# Designing a minibinder against catechol 2,3-dioxygenase

A tryptophan sits in a loop of the target, catechol 2,3-dioxygenase from Actinomycetota, offering a broad ring for packing and a nitrogen for hydrogen bonding. Nearby strands carry hydrophobic side chains and two aspartates. Our binder, a helical protein of 73 residues, meets this site mainly with its third and fourth helices.

Target sequence: MQFSKFATAILVEDVAATRDFLVEKLGFKVTVDLGWYVDFCHESAESFMFDIVQVDHPSTPEPYRGRPVAGTIFALVVEDAAAEEARLREAGAEIVKACTDEPWGQRHFYVAVPGGLLLELVQMIAPDPAWLAANGL

Starting binder sequence: SERIRELIEIIREILEEKGLDEELEFLESIDPEELSEEEVKEELIELVNRLEDGGHHGVARAVARLMKMYLRQ

Co-folded model of the target and the binder:
Amino acid sequence: MQFSKFATAILVEDVAATRDFLVEKLGFKVTVDLGWYVDFCHESAESFMFDIVQVDHPSTPEPYRGRPVAGTIFALVVEDAAAEEARLREAGAEIVKACTDEPWGQRHFYVAVPGGLLLELVQMIAPDPAWLAANGL
Amino acid sequence: SERIRELIEIIREILEEKGLDEELEFLESIDPEELSEEEVKEELIELVNRLEDGGHHGVARAVARLMKMYLRQ
């Protein structure tokens, strides 16, 4: 099987709250807003295809209506994770896990997005040489 | 633009296949040669609202996604 594009549609209980967080705190731009459906773009990623949809909207197959986003981490790779954490704390965002360096080469933190989406902001850093050796890398 | 004409043609084919004659008539009133891209976008949002009012929620979502794919700036 081949495909040309990857896109996500996130089911949320409060479209306006999720939209406002993404626009105001993460710099997303709205391309289409239908109230029950919002489509975004971001200048950082031309091919990024991301929508939010009201969780009860009938365009979703009936067995999956009323099931807001869960078990999903939305990850953005950023240049400076510590700076983004400080900025988001100042803006009143809920930091779920503070910025931490992982031995496999990630500096990252987690933010709760209104509507239930878990956001991860990741800076790529050099992996720990001891960790690489211990894992045959 | 050519992208806008392609978008309208794809939507037209969907409406024809679904037998949505009133919505098709509205779509045919949209003239991409006379309207700016923003004006076409506004007309297509109105088409989506008409589809929603008619209970065609799956088609409305399909049109919204096509707008995303063709009206990216």

All structures and binding effects here are computed, so however plausible they look, none has been measured. Each variant is built on the best design so far and compared with it. Mutations always refer to the binder.

## Lys68→Met and Met69→Phe

In the fourth helix, Lys68 forms salt bridges with target Asp39 and Asp51, packs against target Met49 and hydrogen-bonds to the backbone of target Phe50. Met69 only grazes target Met49. With methionine at 68 and phenylalanine at 69, predicted affinity improves, and this becomes the best design so far.

Met68 lies against both aspartates without pairing charges, while Phe69 reaches target Lys5, Ala7 and Met49. The ring's wider packing may outweigh the lost salt bridges, although the two mutations cannot be judged separately.

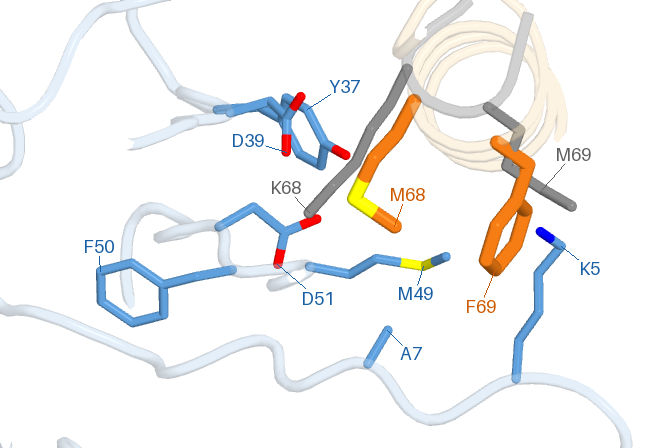
Lys68→Met and Met69→Phe near target Lys5, Ala7, Asp39, Met49 and Asp51, with old side chains gray, new ones orange and target residues blue. Each close-up shows one of several predicted models, with close polar atoms joined by dashes; some don't hold up in repeat predictions, and the text doesn't count them.

## Ala60→Gln, Arg61→Met and Arg65→Phe

Ala60 lightly brushes target Trp36. Arg61 packs against target Trp36, Val53 and Ser59 and hydrogen-bonds to target Ser59 and Thr60. Arg65 rests on target Tyr37 and pairs with target Asp51. If these mutations were made, binding would be expected to suffer badly.

No reliable bound arrangement emerges, and the variant is dropped. Losing the polar contacts of both arginines is a plausible cause.

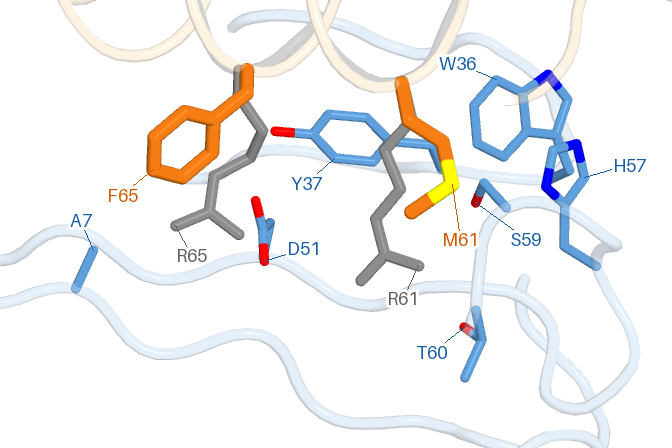
Arg61→Met and Arg65→Phe, overlaid on the earlier design's pose, near target Trp36, Tyr37, Asp51 and Ser59.

## Glu52→Arg and Arg65→Asn

Glu52, in the third helix, hydrogen-bonds to target Trp36 and His57, while Arg65 supplies the salt bridge to target Asp51. This pair of mutations seems, in the predictions, strongly unfavorable to binding and is discarded.

The binder's placement becomes uncertain. Arginine cannot accept hydrogen bonds as a carboxylate does, and asparagine is short and uncharged, so either mutation could be responsible.

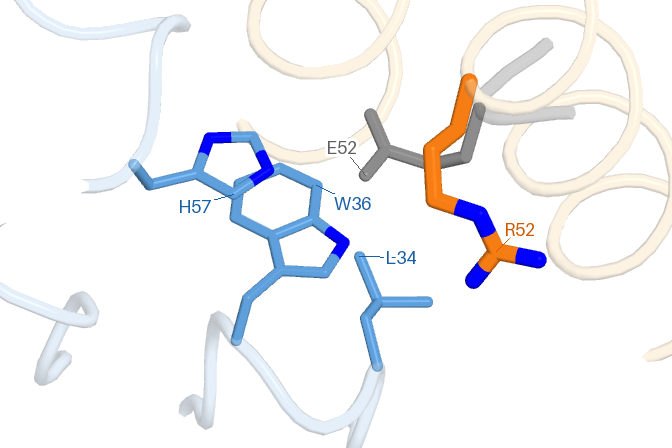
Glu52→Arg beside target Leu34, Trp36 and His57.

## Ala60→Leu, Ala64→Gln and Arg72→Asn

The two alanines face target Trp36 and Tyr37, respectively. Arg72, in the binder's final loop, hydrogen-bonds to the backbone of target Phe48 and leans on target Met49. Predicted affinity falls sharply against the best design so far, which stays unchanged.

There is no trustworthy complex to inspect. Larger side chains may crowd the target's rings, and asparagine may fall short of its backbone.

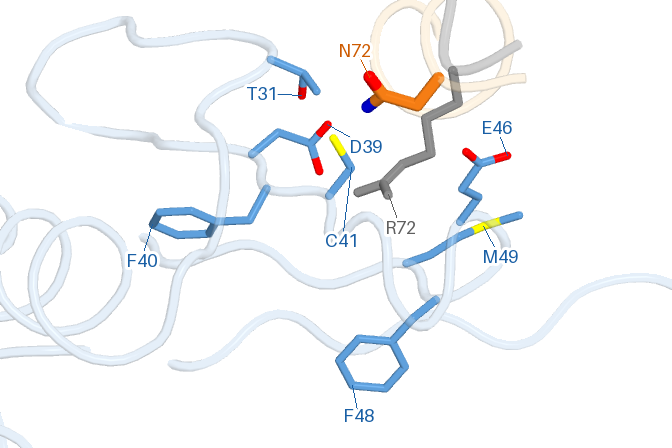
Arg72→Asn, overlaid on the earlier design's pose, near target Phe40, Phe48 and Met49.

## Lys41→Pro, His57→Ser and Arg72→Met

Lys41 and Arg72 hydrogen-bond to the backbone at target Thr31 and Phe48, respectively. The binder's His57 packs against the target's own His57 and Pro58. Were all three replaced, modelled binding would be severely compromised, so the variant is set aside.

It finds no dependable position on the target. Three separate attachment points change at once, and proline may also disturb the third helix.

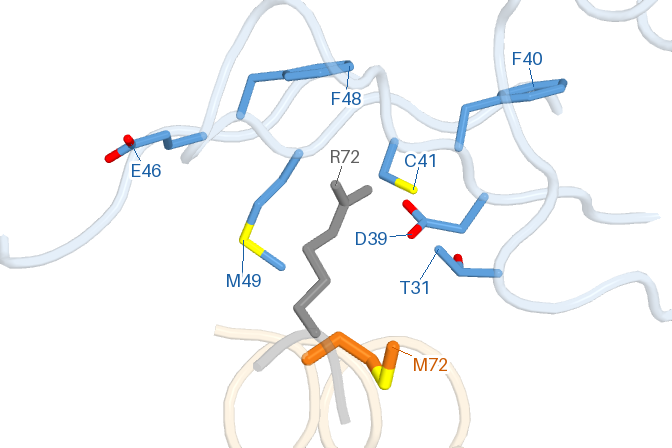
Arg72→Met near target Asp39, Phe40, Phe48 and Met49.

## Ala64→Leu and Arg72→Phe

Ala64 sits against target Tyr37, and Arg72 contacts target Phe48 and Met49. These two hydrophobic replacements appear unfavorable to predicted binding and are not kept.

Leu64 spreads over target Leu34, Trp36 and Tyr37, while Phe72 turns to target Thr31 and Val32. However, the binder's Ile45 and Val48 leave target Leu34, and Glu52 loses its hydrogen bond to target Trp36. The added bulk may displace the third helix, so that new packing comes at the expense of old.

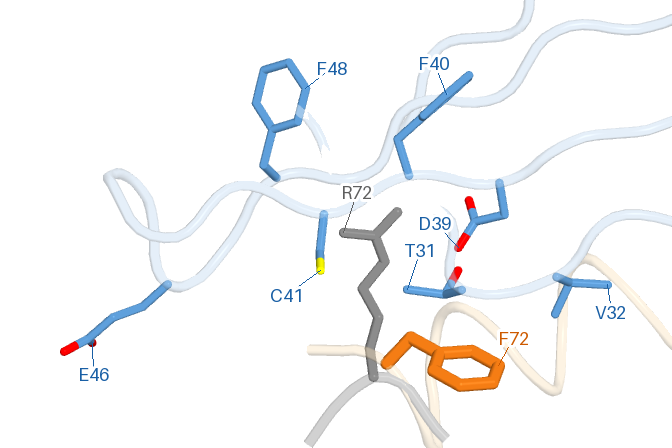
Arg72→Phe near target Thr31, Val32, Asp39 and Phe48.

## Glu52→Asp, Met67→Pro and Phe69→Glu

Glu52 bonds to target Trp36 and His57, Met67 touches target Val32, and Phe69 covers target Lys5, Ala7 and Met49. Computed affinity is diminished, and the best design so far stands.

Asp52 preserves both hydrogen bonds. Pro67 has no lasting target contact, and Glu69 misses target Ala7. Among shifts elsewhere, Arg65 trades target Tyr37 for Met49. A proline within the helix and the missing ring are likelier causes than the shorter acid.

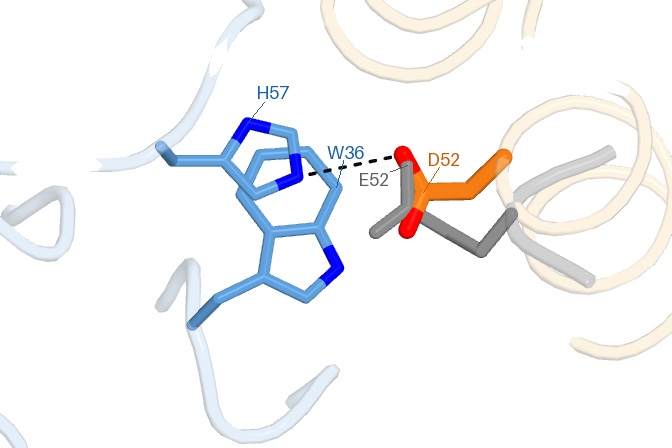
Glu52→Asp beside target Trp36 and His57.

## Phe69→Leu and Arg72→Lys

Phe69 packs on the patch around target Ala7, and Arg72 holds the backbone of target Phe48. If both were changed, binding would probably be weaker by prediction, so neither mutation is carried forward.

Lys72 forms a salt bridge with target Asp39 and bonds to the backbone of target Phe40 and Phe48. Leu69, however, only skims target Lys5 and Met49, and Arg65 leaves target Tyr37. Leucine seems too small to replace the ring.

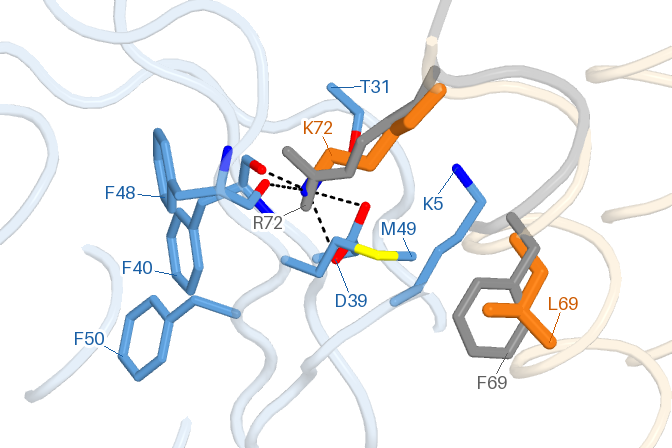
Arg72→Lys and Phe69→Leu near target Lys5, Asp39, Phe40, Phe48 and Met49.

## Arg61→Ala and Met67→Glu

Arg61 stretches across target Trp36, Val53 and Ser59, while Met67 lies against target Val32. The combination looks highly unfavorable to modelled binding and is rejected.

No convincing complex forms. Alanine presumably leaves a gap beside the tryptophan, and glutamate puts a charge next to a hydrophobic side chain.

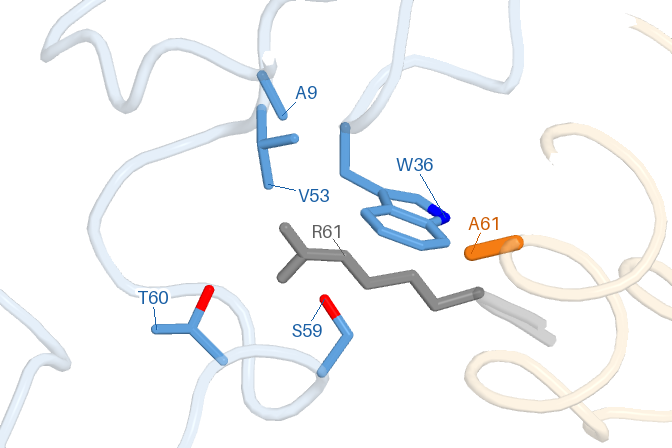
Arg61→Ala near target Trp36, Val53, Ser59 and Thr60.

## Arg65→Ile, Phe69→His and Arg72→Asp

The original residues engage target Asp51, the patch around target Ala7 and the backbone of target Phe48, in that order. Predicted affinity drops steeply, leaving the best design so far in place.

The binding geometry is unresolved. Two positive charges disappear and a negative one arrives near the target's aspartates, which probably makes the surfaces a poor electrostatic match.

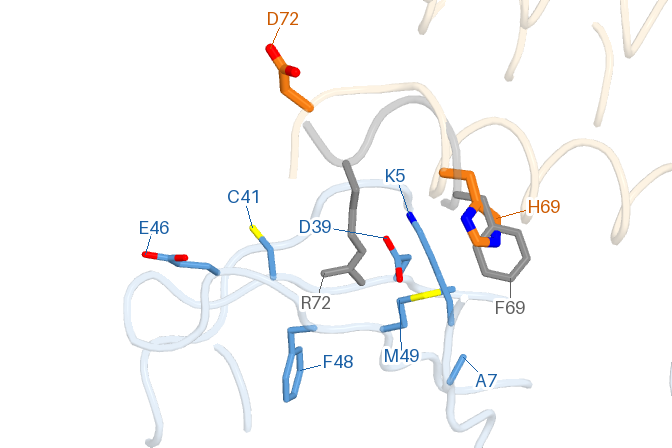
Arg72→Asp and Phe69→His near target Lys5, Ala7, Asp39, Phe48 and Met49.

## Ile14→Glu, Val48→Ala and Arg61→Tyr

Ile14, in the first helix, has no steady contact with the target. Val48 touches target Leu34, and Arg61 combines packing on target Trp36 with hydrogen bonds to target Ser59 and Thr60. With these mutations, binding is expected to improve greatly, and the variant becomes the best design so far.

Tyr61 packs against target Trp36, Tyr37 and Ser59. Ala48 still reaches target Leu34, and Glu14 stays out of the interface. Nearby, Ala60 settles onto target Trp36, Ile45 moves from target Leu34 to Val32, and Glu52 packs on target His57 while losing its hydrogen bond to target Trp36. An aromatic ring among aromatics, with a smaller residue at 48, may allow a closer fit, but no mutation can be credited alone.

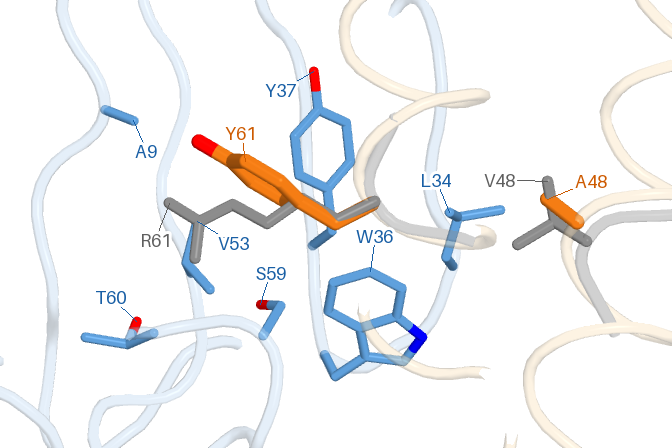
Arg61→Tyr and Val48→Ala near target Leu34, Trp36, Tyr37 and Ser59.

## Glu52→Gln, Ala60→Met and Arg65→Phe

Glu52 now hydrogen-bonds only to target His57. Ala60 rests on target Trp36, and Arg65 still pairs with target Asp51. The predictions suggest that this set is very damaging to binding, and it is abandoned.

The binder has no well-defined placement. Two charges are removed and a snug alanine is enlarged, any of which might matter.

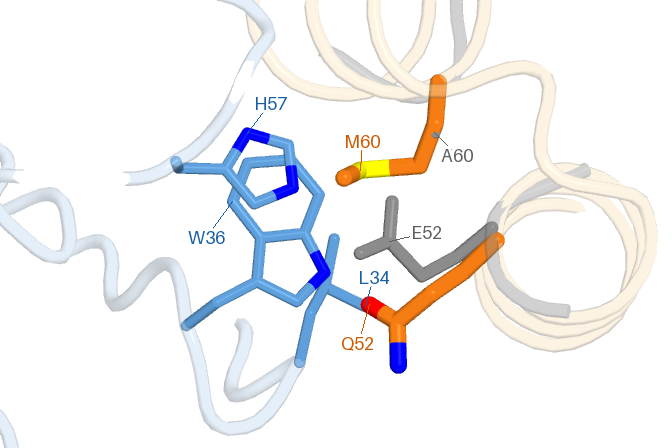
Glu52→Gln and Ala60→Met, overlaid on the earlier design's pose, near target Leu34, Trp36 and His57.

## Leu66→Asp and Arg72→Lys

Leu66 makes no persistent target contact. In the current design, Arg72 pairs with target Asp39, bonds to the backbone of target Phe40 and Phe48, and packs against target Cys41 and Met49. Predicted affinity rises, and both mutations enter the best design so far.

Lys72 keeps the salt bridge and backbone bonds but loses the packing, while Asp66 stays off the target. These contacts do not explain the gain. Still, the result suggests that leucine at 69 was the liability when Lys72 appeared earlier.

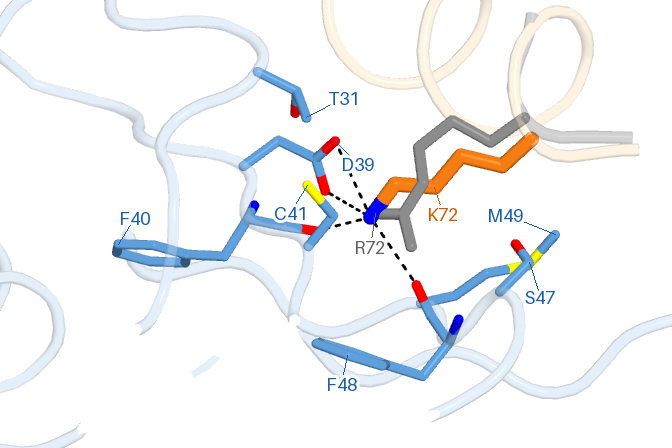
Arg72→Lys near target Asp39, Phe40, Cys41, Phe48 and Met49.

## Glu52→Trp and Gln73→Glu

Glu52 lies against target Trp36 and His57, and the terminal Gln73 just brushes target Lys5. If these mutations were made, predicted binding would be much poorer, so they are not adopted.

No credible complex results. Since Gln73 contributes little contact, suspicion falls on exchanging the carboxylate at 52 for a bulky ring.

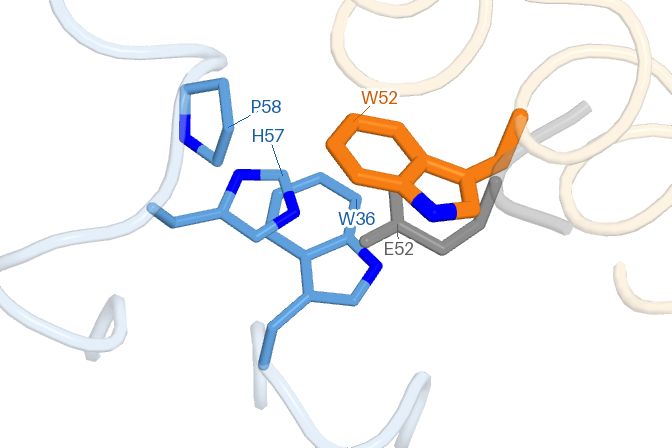
Glu52→Trp beside target Trp36, His57 and Pro58.

## Glu52→Arg and Lys72→Asp

Glu52 hydrogen-bonds to target His57, and Lys72 pairs with target Asp39. Reversing both charges appears deeply unfavorable to computed binding, and the variant is discarded.

Its position on the target is uncertain. Asp72 would be expected to repel target Asp39 and cannot donate side-chain hydrogen bonds to backbone carbonyls, while Arg52 removes the acid beside the histidine.

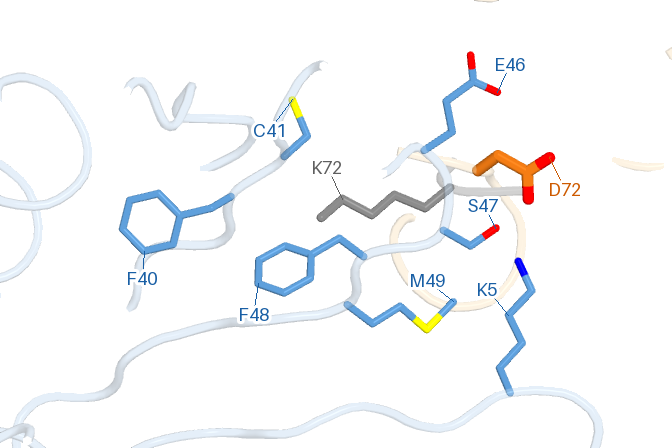
Lys72→Asp near target Phe40, Phe48 and Met49.

## Ile45→Met and Ala60→Phe

Ile45 packs against target Val32, and Ala60 against target Trp36. Modelled affinity declines greatly, and the best design so far is retained.

Again no reliable arrangement is found. Glutamine, leucine, methionine and phenylalanine at 60 have all accompanied this result, suggesting little room beside the tryptophan, though none was introduced alone.

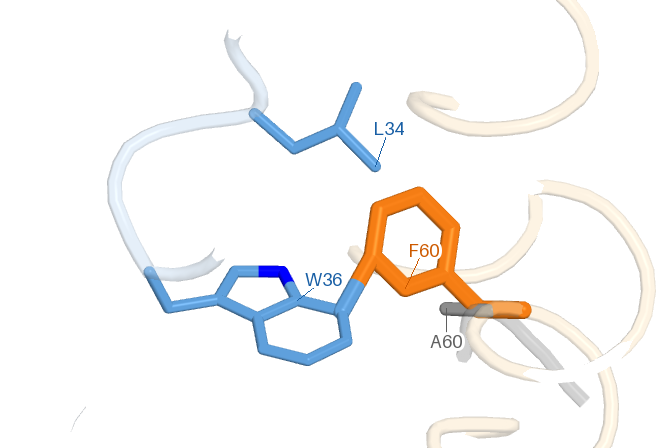
Ala60→Phe beside target Leu34 and Trp36.

## Lys41→Asp, Glu52→Lys and Lys72→Ile

Lys41 bonds to the backbone of target Thr31, Glu52 to target His57, and Lys72 to target Asp39 and the nearby backbone. With all three replaced, binding would be expected to weaken severely, and the variant goes no further.

The model cannot place it with confidence, probably because no replacement can reproduce the original polar interaction.

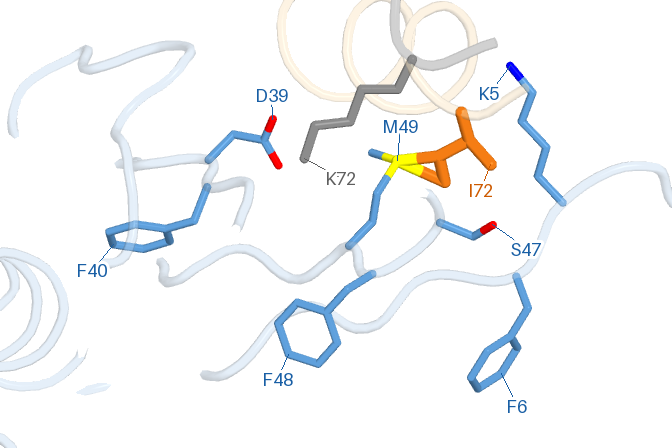
Lys72→Ile near target Asp39, Phe40 and Phe48.

## Ile45→Leu and Ala64→Ser

Ile45 touches target Val32, and Ala64 touches target Tyr37. These conservative mutations seem strongly unfavorable to predicted binding and are left out.

Both contacts survive, and Ser64 even adds a backbone hydrogen bond with target Tyr37, so the contacts do not account for the loss. Serine's lower helix propensity or the cost of burying its hydroxyl might contribute.

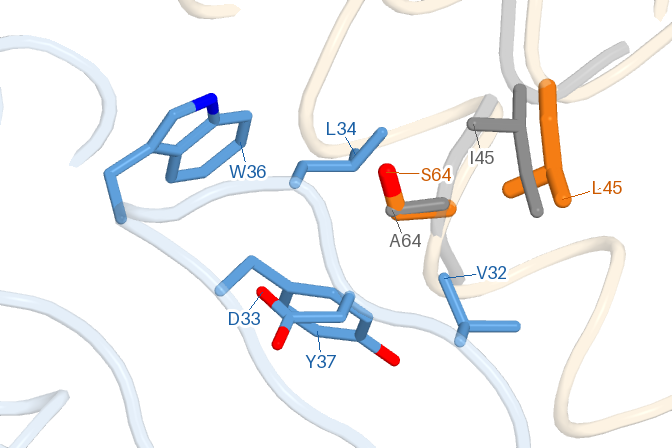
Ala64→Ser and Ile45→Leu near target Val32, Leu34 and Tyr37.

## Ile45→Val and Glu52→Thr

Ile45 meets target Val32, while Glu52 lies against target Trp36 and hydrogen-bonds to target His57. Computed affinity is much reduced, and the variant is not kept.

Val45 maintains its packing, and the binder's His57 gains contact with target Ser59. Thr52, though, scarcely reaches target Trp36 and loses target His57 altogether, making the missing carboxylate the likelier cause.

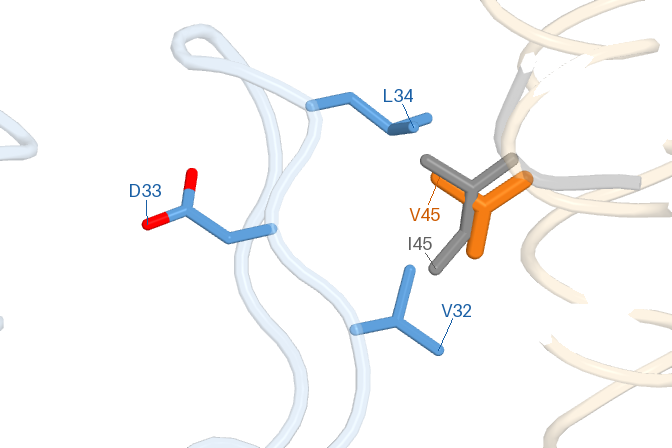
Ile45→Val beside target Val32, Asp33 and Leu34.

## The final design and what the target asks for

The best design overall is the one obtained with Leu66→Asp and Arg72→Lys. It also carries Ile14→Glu, Val48→Ala, Arg61→Tyr, Lys68→Met and Met69→Phe. Its interface is confidently modelled, and it is predicted to bind far better than the starting design.

Final binder sequence: SERIRELIEIIREELEEKGLDEELEFLESIDPEELSEEEVKEELIELANRLEDGGHHGVAYAVARDMMFYLKQ

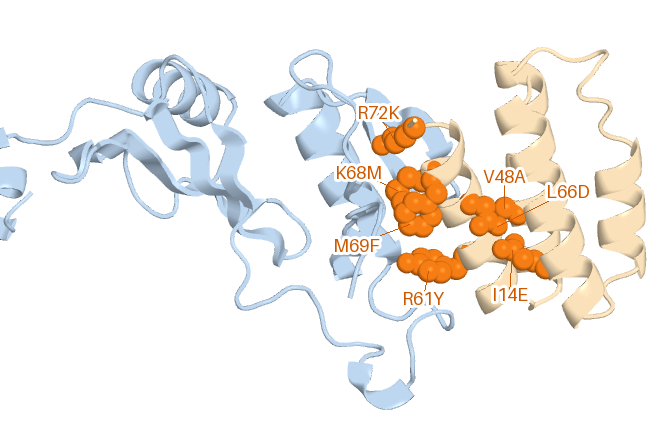
The whole final complex, with the target pale blue, the binder pale orange and side chains that differ from the start as orange spheres.

Because mutations always came in groups, the preferences at single positions are inferences. The predictions favor two aromatic residues on the binder: Tyr61 against target Trp36 and Tyr37, and Phe69 over target Lys5, Ala7 and Met49. Small alanines at 48, 60 and 64 sit against target Leu34, Trp36 and Tyr37, respectively. Ile45 packs on target Val32, Met68 on target Asp39 and Met49, and the binder's His57 on target His57 and Pro58.

Around this packing, the predictions favor an acid at 52 for target His57, arginine at 65 for target Asp51, and a long positive side chain at 72 for target Asp39 and the backbone of target Phe40 and Phe48. Lys41 adds a hydrogen bond to the backbone of target Thr31. They argue against bulk at 60 or 64, proline in the contacting helices, loss of the phenylalanine at 69, and removal or reversal of the charges at 52, 65 and 72.